# Designing a nanobody against Tribolium odorant binding protein 3

The target is odorant binding protein 3 from Tribolium: MWSFVTLLFSFLVLASAQKKGKYWTTISECLTEHSMGVEDMKKFDLPAEKMSEEMLCFNKCFYDKLLITDENGEINTDNLMSIPLVNAIDASKHDDLVTCLKKVGKIEECDGVKKIEQCFVEFI

The starting nanobody, numbered sequentially along its chain: QVQLQESGGGLVQAGGSLRLSCAASGTIDFFYIDGWYRQAPGKQREWVAGINEEGDTGYADFVKGRFTISRDNAKNTVFLQMNSLKPEDTAVYYCNRRYLLLLSALSPWGKGTQVTVSS

All structures here are computed, and every gain or loss of binding is a prediction rather than a measurement.

## 1. G35M/L102E/L106M

Is G35M/L102E/L106M predicted to favour binding or disfavour it?

Result: It disfavours it, so the starting design remains the running best.

In the starting nanobody, G35 of CDR1 grazes target M41. In CDR3, L102 grazes target E117 and L106 rests against target I124. The mutant cannot be placed reliably, so its contacts are unknown. A glutamate near target E117 could be repelled, and methionine needs room that glycine does not, but neither explanation is tested alone.

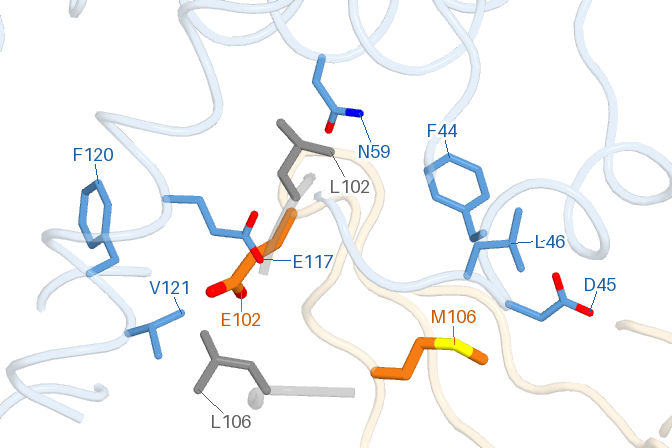
L102E and L106M laid onto the earlier pose near target F44, E117 and F120, with old side chains gray, new ones orange and target residues blue. These views use one predicted model apiece and draw its polar contacts as dashes; a bond that most other predictions lack is treated as absent in the text.

## 2. D29Y/E54Y/L103K

Is the D29Y/E54Y/L103K mutant expected to bind less well than the running best?

Result: Yes, less well, and it is dropped.

Binder D29 in CDR1 lies against target P84, E54 in CDR2 against target W24, and L103 in CDR3 against target L85 and E117. Lysine might have paired with that glutamate, but it also brings a charge beside a leucine. With no trustworthy model of this complex, the cause stays open.

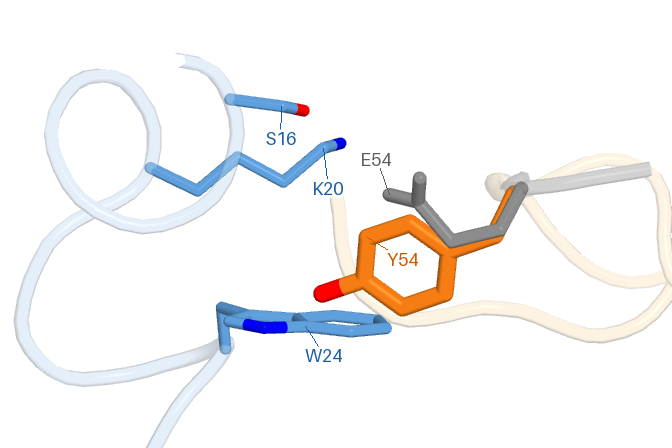
E54Y laid onto the earlier pose, with target S16, K20 and W24.

## 3. D29M/L102Q

Which is predicted to bind more tightly, the D29M/L102Q mutant or the running best?

Result: The running best, which stays in place.

Methionine removes the binder's charge beside target P84, while glutamine puts a polar group near target E117. Again the placement is uncertain. Since glutamine is neutral, repulsion at binder position 102 cannot be a shared explanation for this mutant and the first.

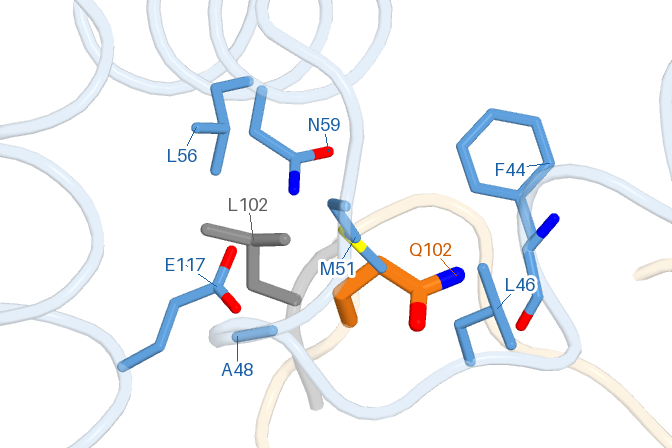
L102Q with nearby target residues, including F44, L46, N59 and E117.

## 4. F31P/L101P

Should we expect F31P/L101P to keep, gain or lose binding?

Result: It is likely to gain a great deal, and it becomes the running best.

In CDR1, P31 keeps the phenylalanine's contacts with target W24 and I27 and adds Y23. In CDR3, P101 meets target N59, F62 and Y63, just as leucine did. Binder I28 now reaches target P84 and L85, and binder F30 reaches target I83, though binder L100 leaves target F44.

Proline restricts the backbone and offers a compact ring that sits well against aromatic side chains. The pair may hold the loops in a shape that suits the target, but their contributions cannot be separated.

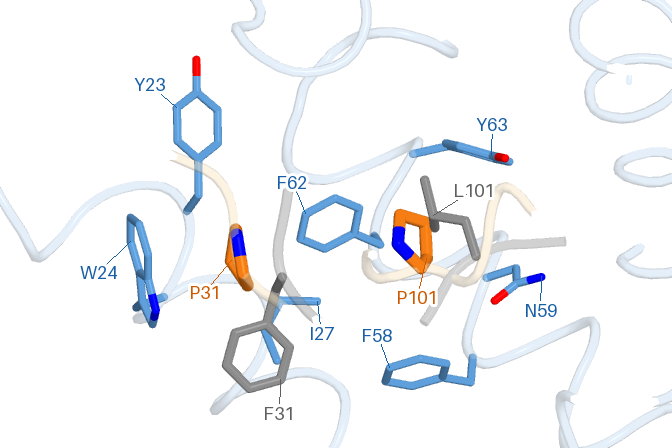
F31P and L101P among target Y23, W24, I27, N59, F62 and Y63.

## 5. F30G/P101L

Is the predicted effect of F30G/P101L on affinity positive, negative or null?

Result: Negative, so F30 and P101 stay.

Binder F30 nestles among target Y23, F62, I83 and L85, whereas glycine only brushes Y23 and L85. The restored L101 keeps target F62 and Y63 but loses N59. New hydrogen bonds link binder L101 to target Y63 and binder D29 to target L85. These apparently cannot make up for removing an aromatic ring from a hydrophobic patch while also giving up the proline.

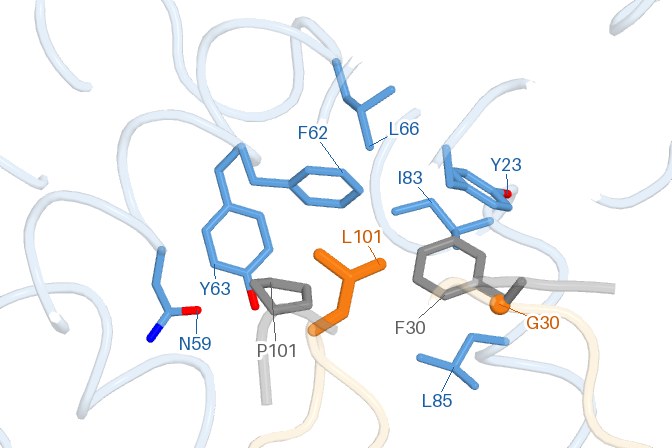
F30G and P101L with target Y23, N59, F62, Y63, I83 and L85.

## 6. D29K/L100D/L103S

What does D29K/L100D/L103S do to the predicted affinity?

Result: It lowers it sharply, and the running best is unchanged.

In the running best, L100 contacts target I27 and L103 contacts target F120, while D29 skims target Y23, W24 and P84. The mutant reverses the charge at 29 and makes both CDR3 leucines polar. No dependable pose emerges, but aspartate and serine are plausibly poor partners for those greasy target residues.

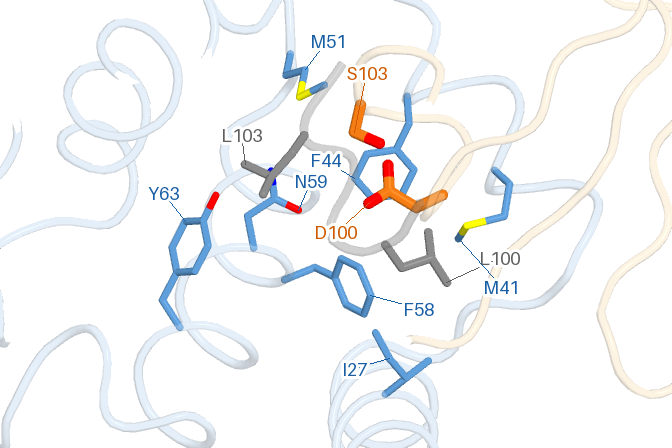
L100D and L103S laid onto the earlier pose, with target residues including I27, M41, F44 and F58.

## 7. T57V/G58A

Does T57V/G58A favour or disfavour binding in the prediction?

Result: Neither, it seems, and the replacements are not carried forward.

Both lie in CDR2. Valine, like the threonine before it, hardly reaches target V38. Alanine's methyl group firms up the glycine's faint contact with target V38 and E39. Binder D29 also picks up target W24, and binder P101 picks up target F58. Extra contacts evidently need not improve a design.

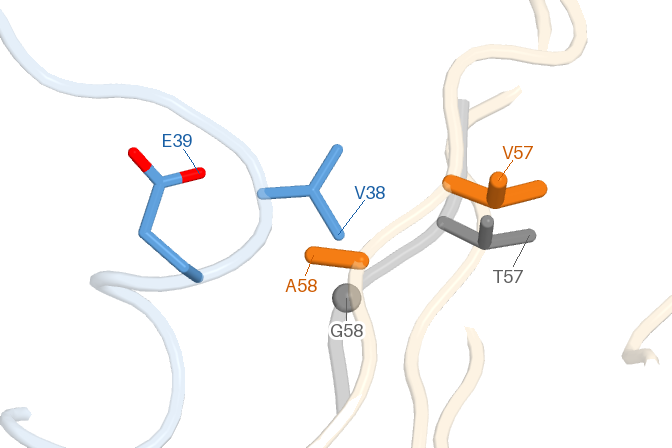
T57V and G58A beside target V38 and E39.

## 8. I28V/Y99M

Is the I28V/Y99M mutant predicted to bind less well than the running best?

Result: Yes, far less well, so it is set aside.

I28 in CDR1 covers target P84, L85 and A88, and Y99 in CDR3 also leans on target L85. Neither replacement holds a consistent contact with the target. Binder P101, A105 and L106 lose contacts too. Shortening one side chain and removing the other's ring probably unsettles the hydrophobic cluster around target L85.

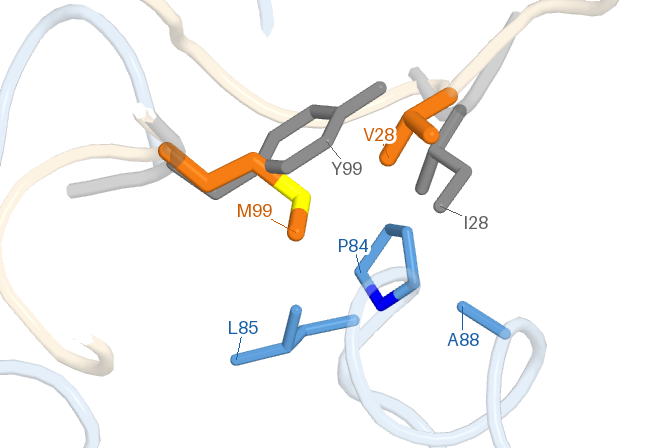
I28V and Y99M near target P84, L85 and A88.

## 9. P101Y/S104P/L106V

Compare P101Y/S104P/L106V with the running best: which is modelled as the tighter binder?

Result: The running best, by a wide margin, so it stays.

All these replacements fall in CDR3. P101 sits against target N59, F62 and Y63, S104 hydrogen-bonds to target E117, and L106 spans target L85, I89 and I124. Tyrosine adds bulk, proline cannot donate a hydrogen bond, and valine shortens the reach. Any of these could matter, and the mutant's position is too uncertain to tell.

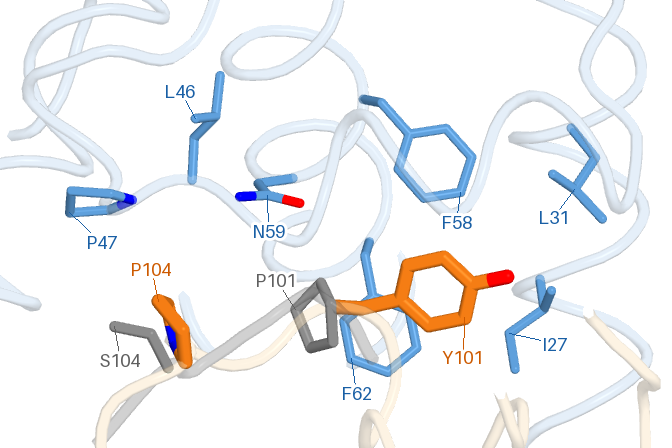
P101Y and S104P with target residues including I27, F58, N59 and F62.

## 10. P31M/P101V

Is P31M/P101V expected to keep, gain or lose binding?

Result: It is likely to lose heavily, and both prolines are retained.

Binder M31 keeps target W24 and I27 but loses Y23. Binder V101 keeps target F62 and finds L85, but gives up N59 and Y63. Binder F30, Y99 and L106 also lose hydrophobic contacts. Both new residues are nonpolar, which suggests that the prolines supply shape or rigidity beyond simple hydrophobicity.

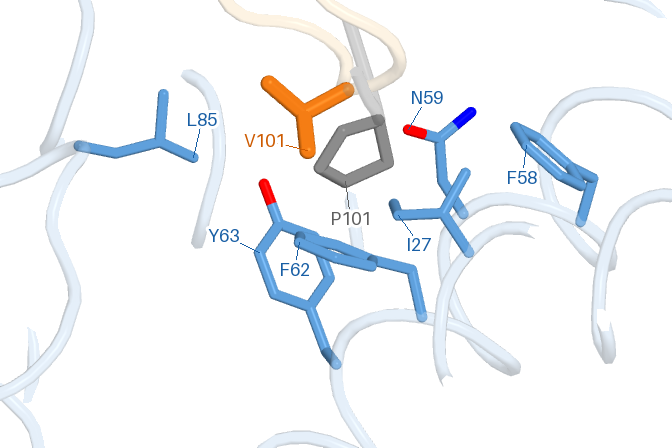
P101V with target I27, F58, N59, F62, Y63 and L85.

## 11. F30G/L102F

Is the computed effect of F30G/L102F on affinity positive, negative or null?

Result: Negative, and the mutant is dropped.

Glycine at 30 again abandons the aromatic ring's patch, this time only grazing target P84. Binder L102 contacts target F44 in the running best, but F102 lies against target I83, L85, F120 and I124. CDR3 appears to rearrange, with L103 taking over target N59 from P101. The new ring finds hydrophobic partners, yet seemingly not enough to offset what is lost.

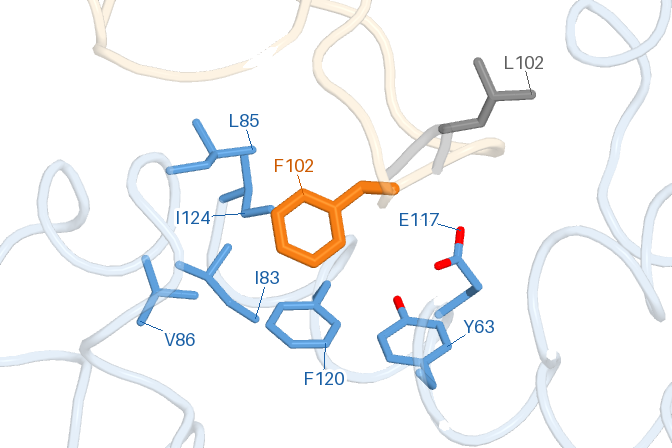
L102F with target residues including I83, L85, F120 and I124.

## 12. N52L/L100W/L102G

What is N52L/L100W/L102G predicted to do to affinity?

Result: It raises it, making this mutant the running best.

Where binder L100 met only target I27, W100 also reaches target M41, F44, F58 and F62 and hydrogen-bonds to N59. Tryptophan suits such a site, with a broad nonpolar face and an NH donor. G102 gives up target F44 and only skims E117, F120 and V121, perhaps leaving room for the tryptophan.

In CDR2, L52 keeps the asparagine's contact with target V38 and adds I27 and S28. Binder E53 also forms a salt bridge with target K20. W100 shows the biggest change in contacts, but the gain belongs to the replacements together.

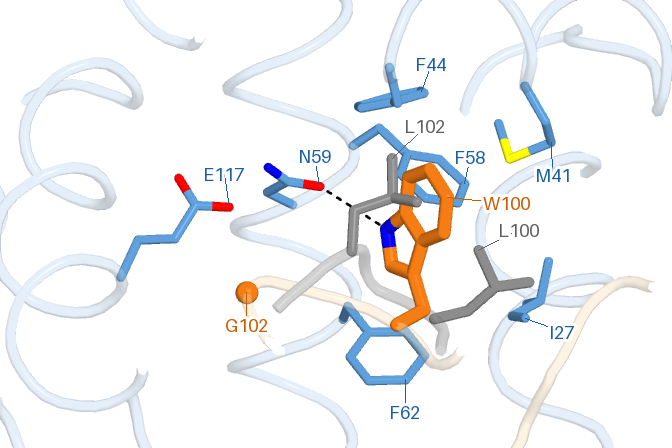
L100W and L102G with target I27, M41, F44, F58, N59, F62 and E117.

## 13. D29N/L52W/P101V

Is D29N/L52W/P101V expected to favour binding or disfavour it?

Result: It strongly disfavours it, so the running best stands.

Binder N29 loses the aspartate's hydrogen bond to the backbone of target G21. Binder W52 keeps target V38 but trades I27 and S28 for W24 and M41, while nearby binder E54 loses its hold on target T25 and S28. Binder V101 keeps target F62 but not Y63. The tryptophan may be too bulky here, although the other replacements cost contacts as well.

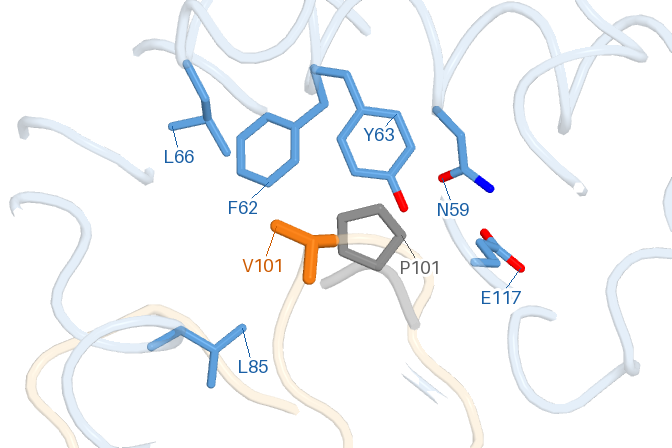
P101V with target N59, F62, Y63, L66, L85 and E117.

## 14. I33V/G102F

Does the I33V/G102F mutant bind less well than the running best in the model?

Result: Yes, much less well, and it is not kept.

In CDR1, V33 still contacts target M41, as isoleucine did. Binder F102 adds packing against target L85 and F120, but binder D29, Y37 and L52 lose their links to target G21, D45 and I27, respectively. The contacts only partly explain so large a drop. One possibility is that a ring at 102 shifts how the nanobody sits.

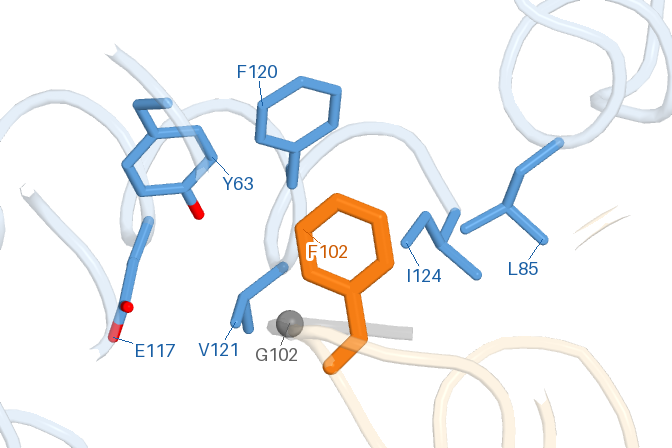
G102F with target Y63, L85, E117, F120, V121 and I124.

## 15. G50P/E53R

Which is predicted to bind more tightly, the G50P/E53R mutant or the running best?

Result: The mutant, which becomes the running best.

Both replacements are in CDR2. P50 turns a glancing contact with target V38 into a solid one. R53 gives up the glutamate's salt bridge with target K20 but stays against target W24, where arginine could interact favourably with the aromatic ring. Binder D29 moves its hydrogen bond from the backbone of target G21 to that of Y23. Better packing or a stiffer loop may explain the gain, though neither replacement is tested alone.

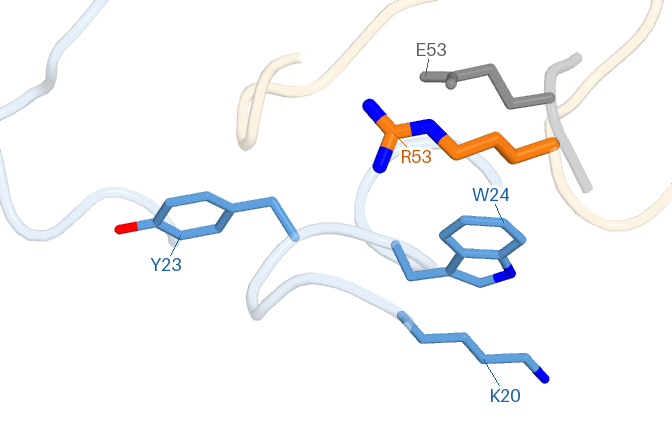
E53R beside target K20, Y23 and W24.

## What this target wants from a binder

The best design overall carries F31P/G50P/N52L/E53R/L100W/L101P/L102G and is predicted to bind far better than the start, with a confidently modelled interface.

Its sequence is: QVQLQESGGGLVQAGGSLRLSCAASGTIDFPYIDGWYRQAPGKQREWVAPILREGDTGYADFVKGRFTISRDNAKNTVFLQMNSLKPEDTAVYYCNRRYWPGLSALSPWGKGTQVTVSS

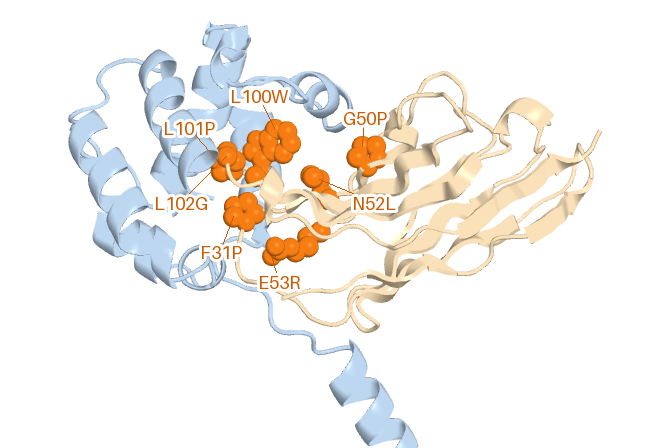
The final complex, with the target pale blue, the binder pale orange and side chains that differ from the start as orange spheres.

The predictions favour a mostly hydrophobic interface. At its centre is a large aromatic residue, binder W100, against target M41, F44, F58 and F62, with a hydrogen bond to N59. Compact prolines suit binder positions 31 and 101, the former facing target Y23, I27 and F62, the latter N59, F62 and Y63. Binder I28, F30, Y99 and L106 supply sizeable nonpolar side chains around target L85, while binder L103 covers target F120.

In CDR2, the favoured design sets P50 and L52 against target V38, and R53 against target W24. Polar anchors complete the fit: binder D29 and R98 hydrogen-bond to the target's backbone, binder E54 bonds to target S28, and framework K64 pairs with target E39.

The predictions argue against trimming the binder's side chains around target L85, making its positions 100 and 103 polar, replacing D29 or the prolines at 31 and 101, or adding aromatic bulk at 52 or 102. Because replacements always came in groups, these preferences are firmer for the combinations than for any single position.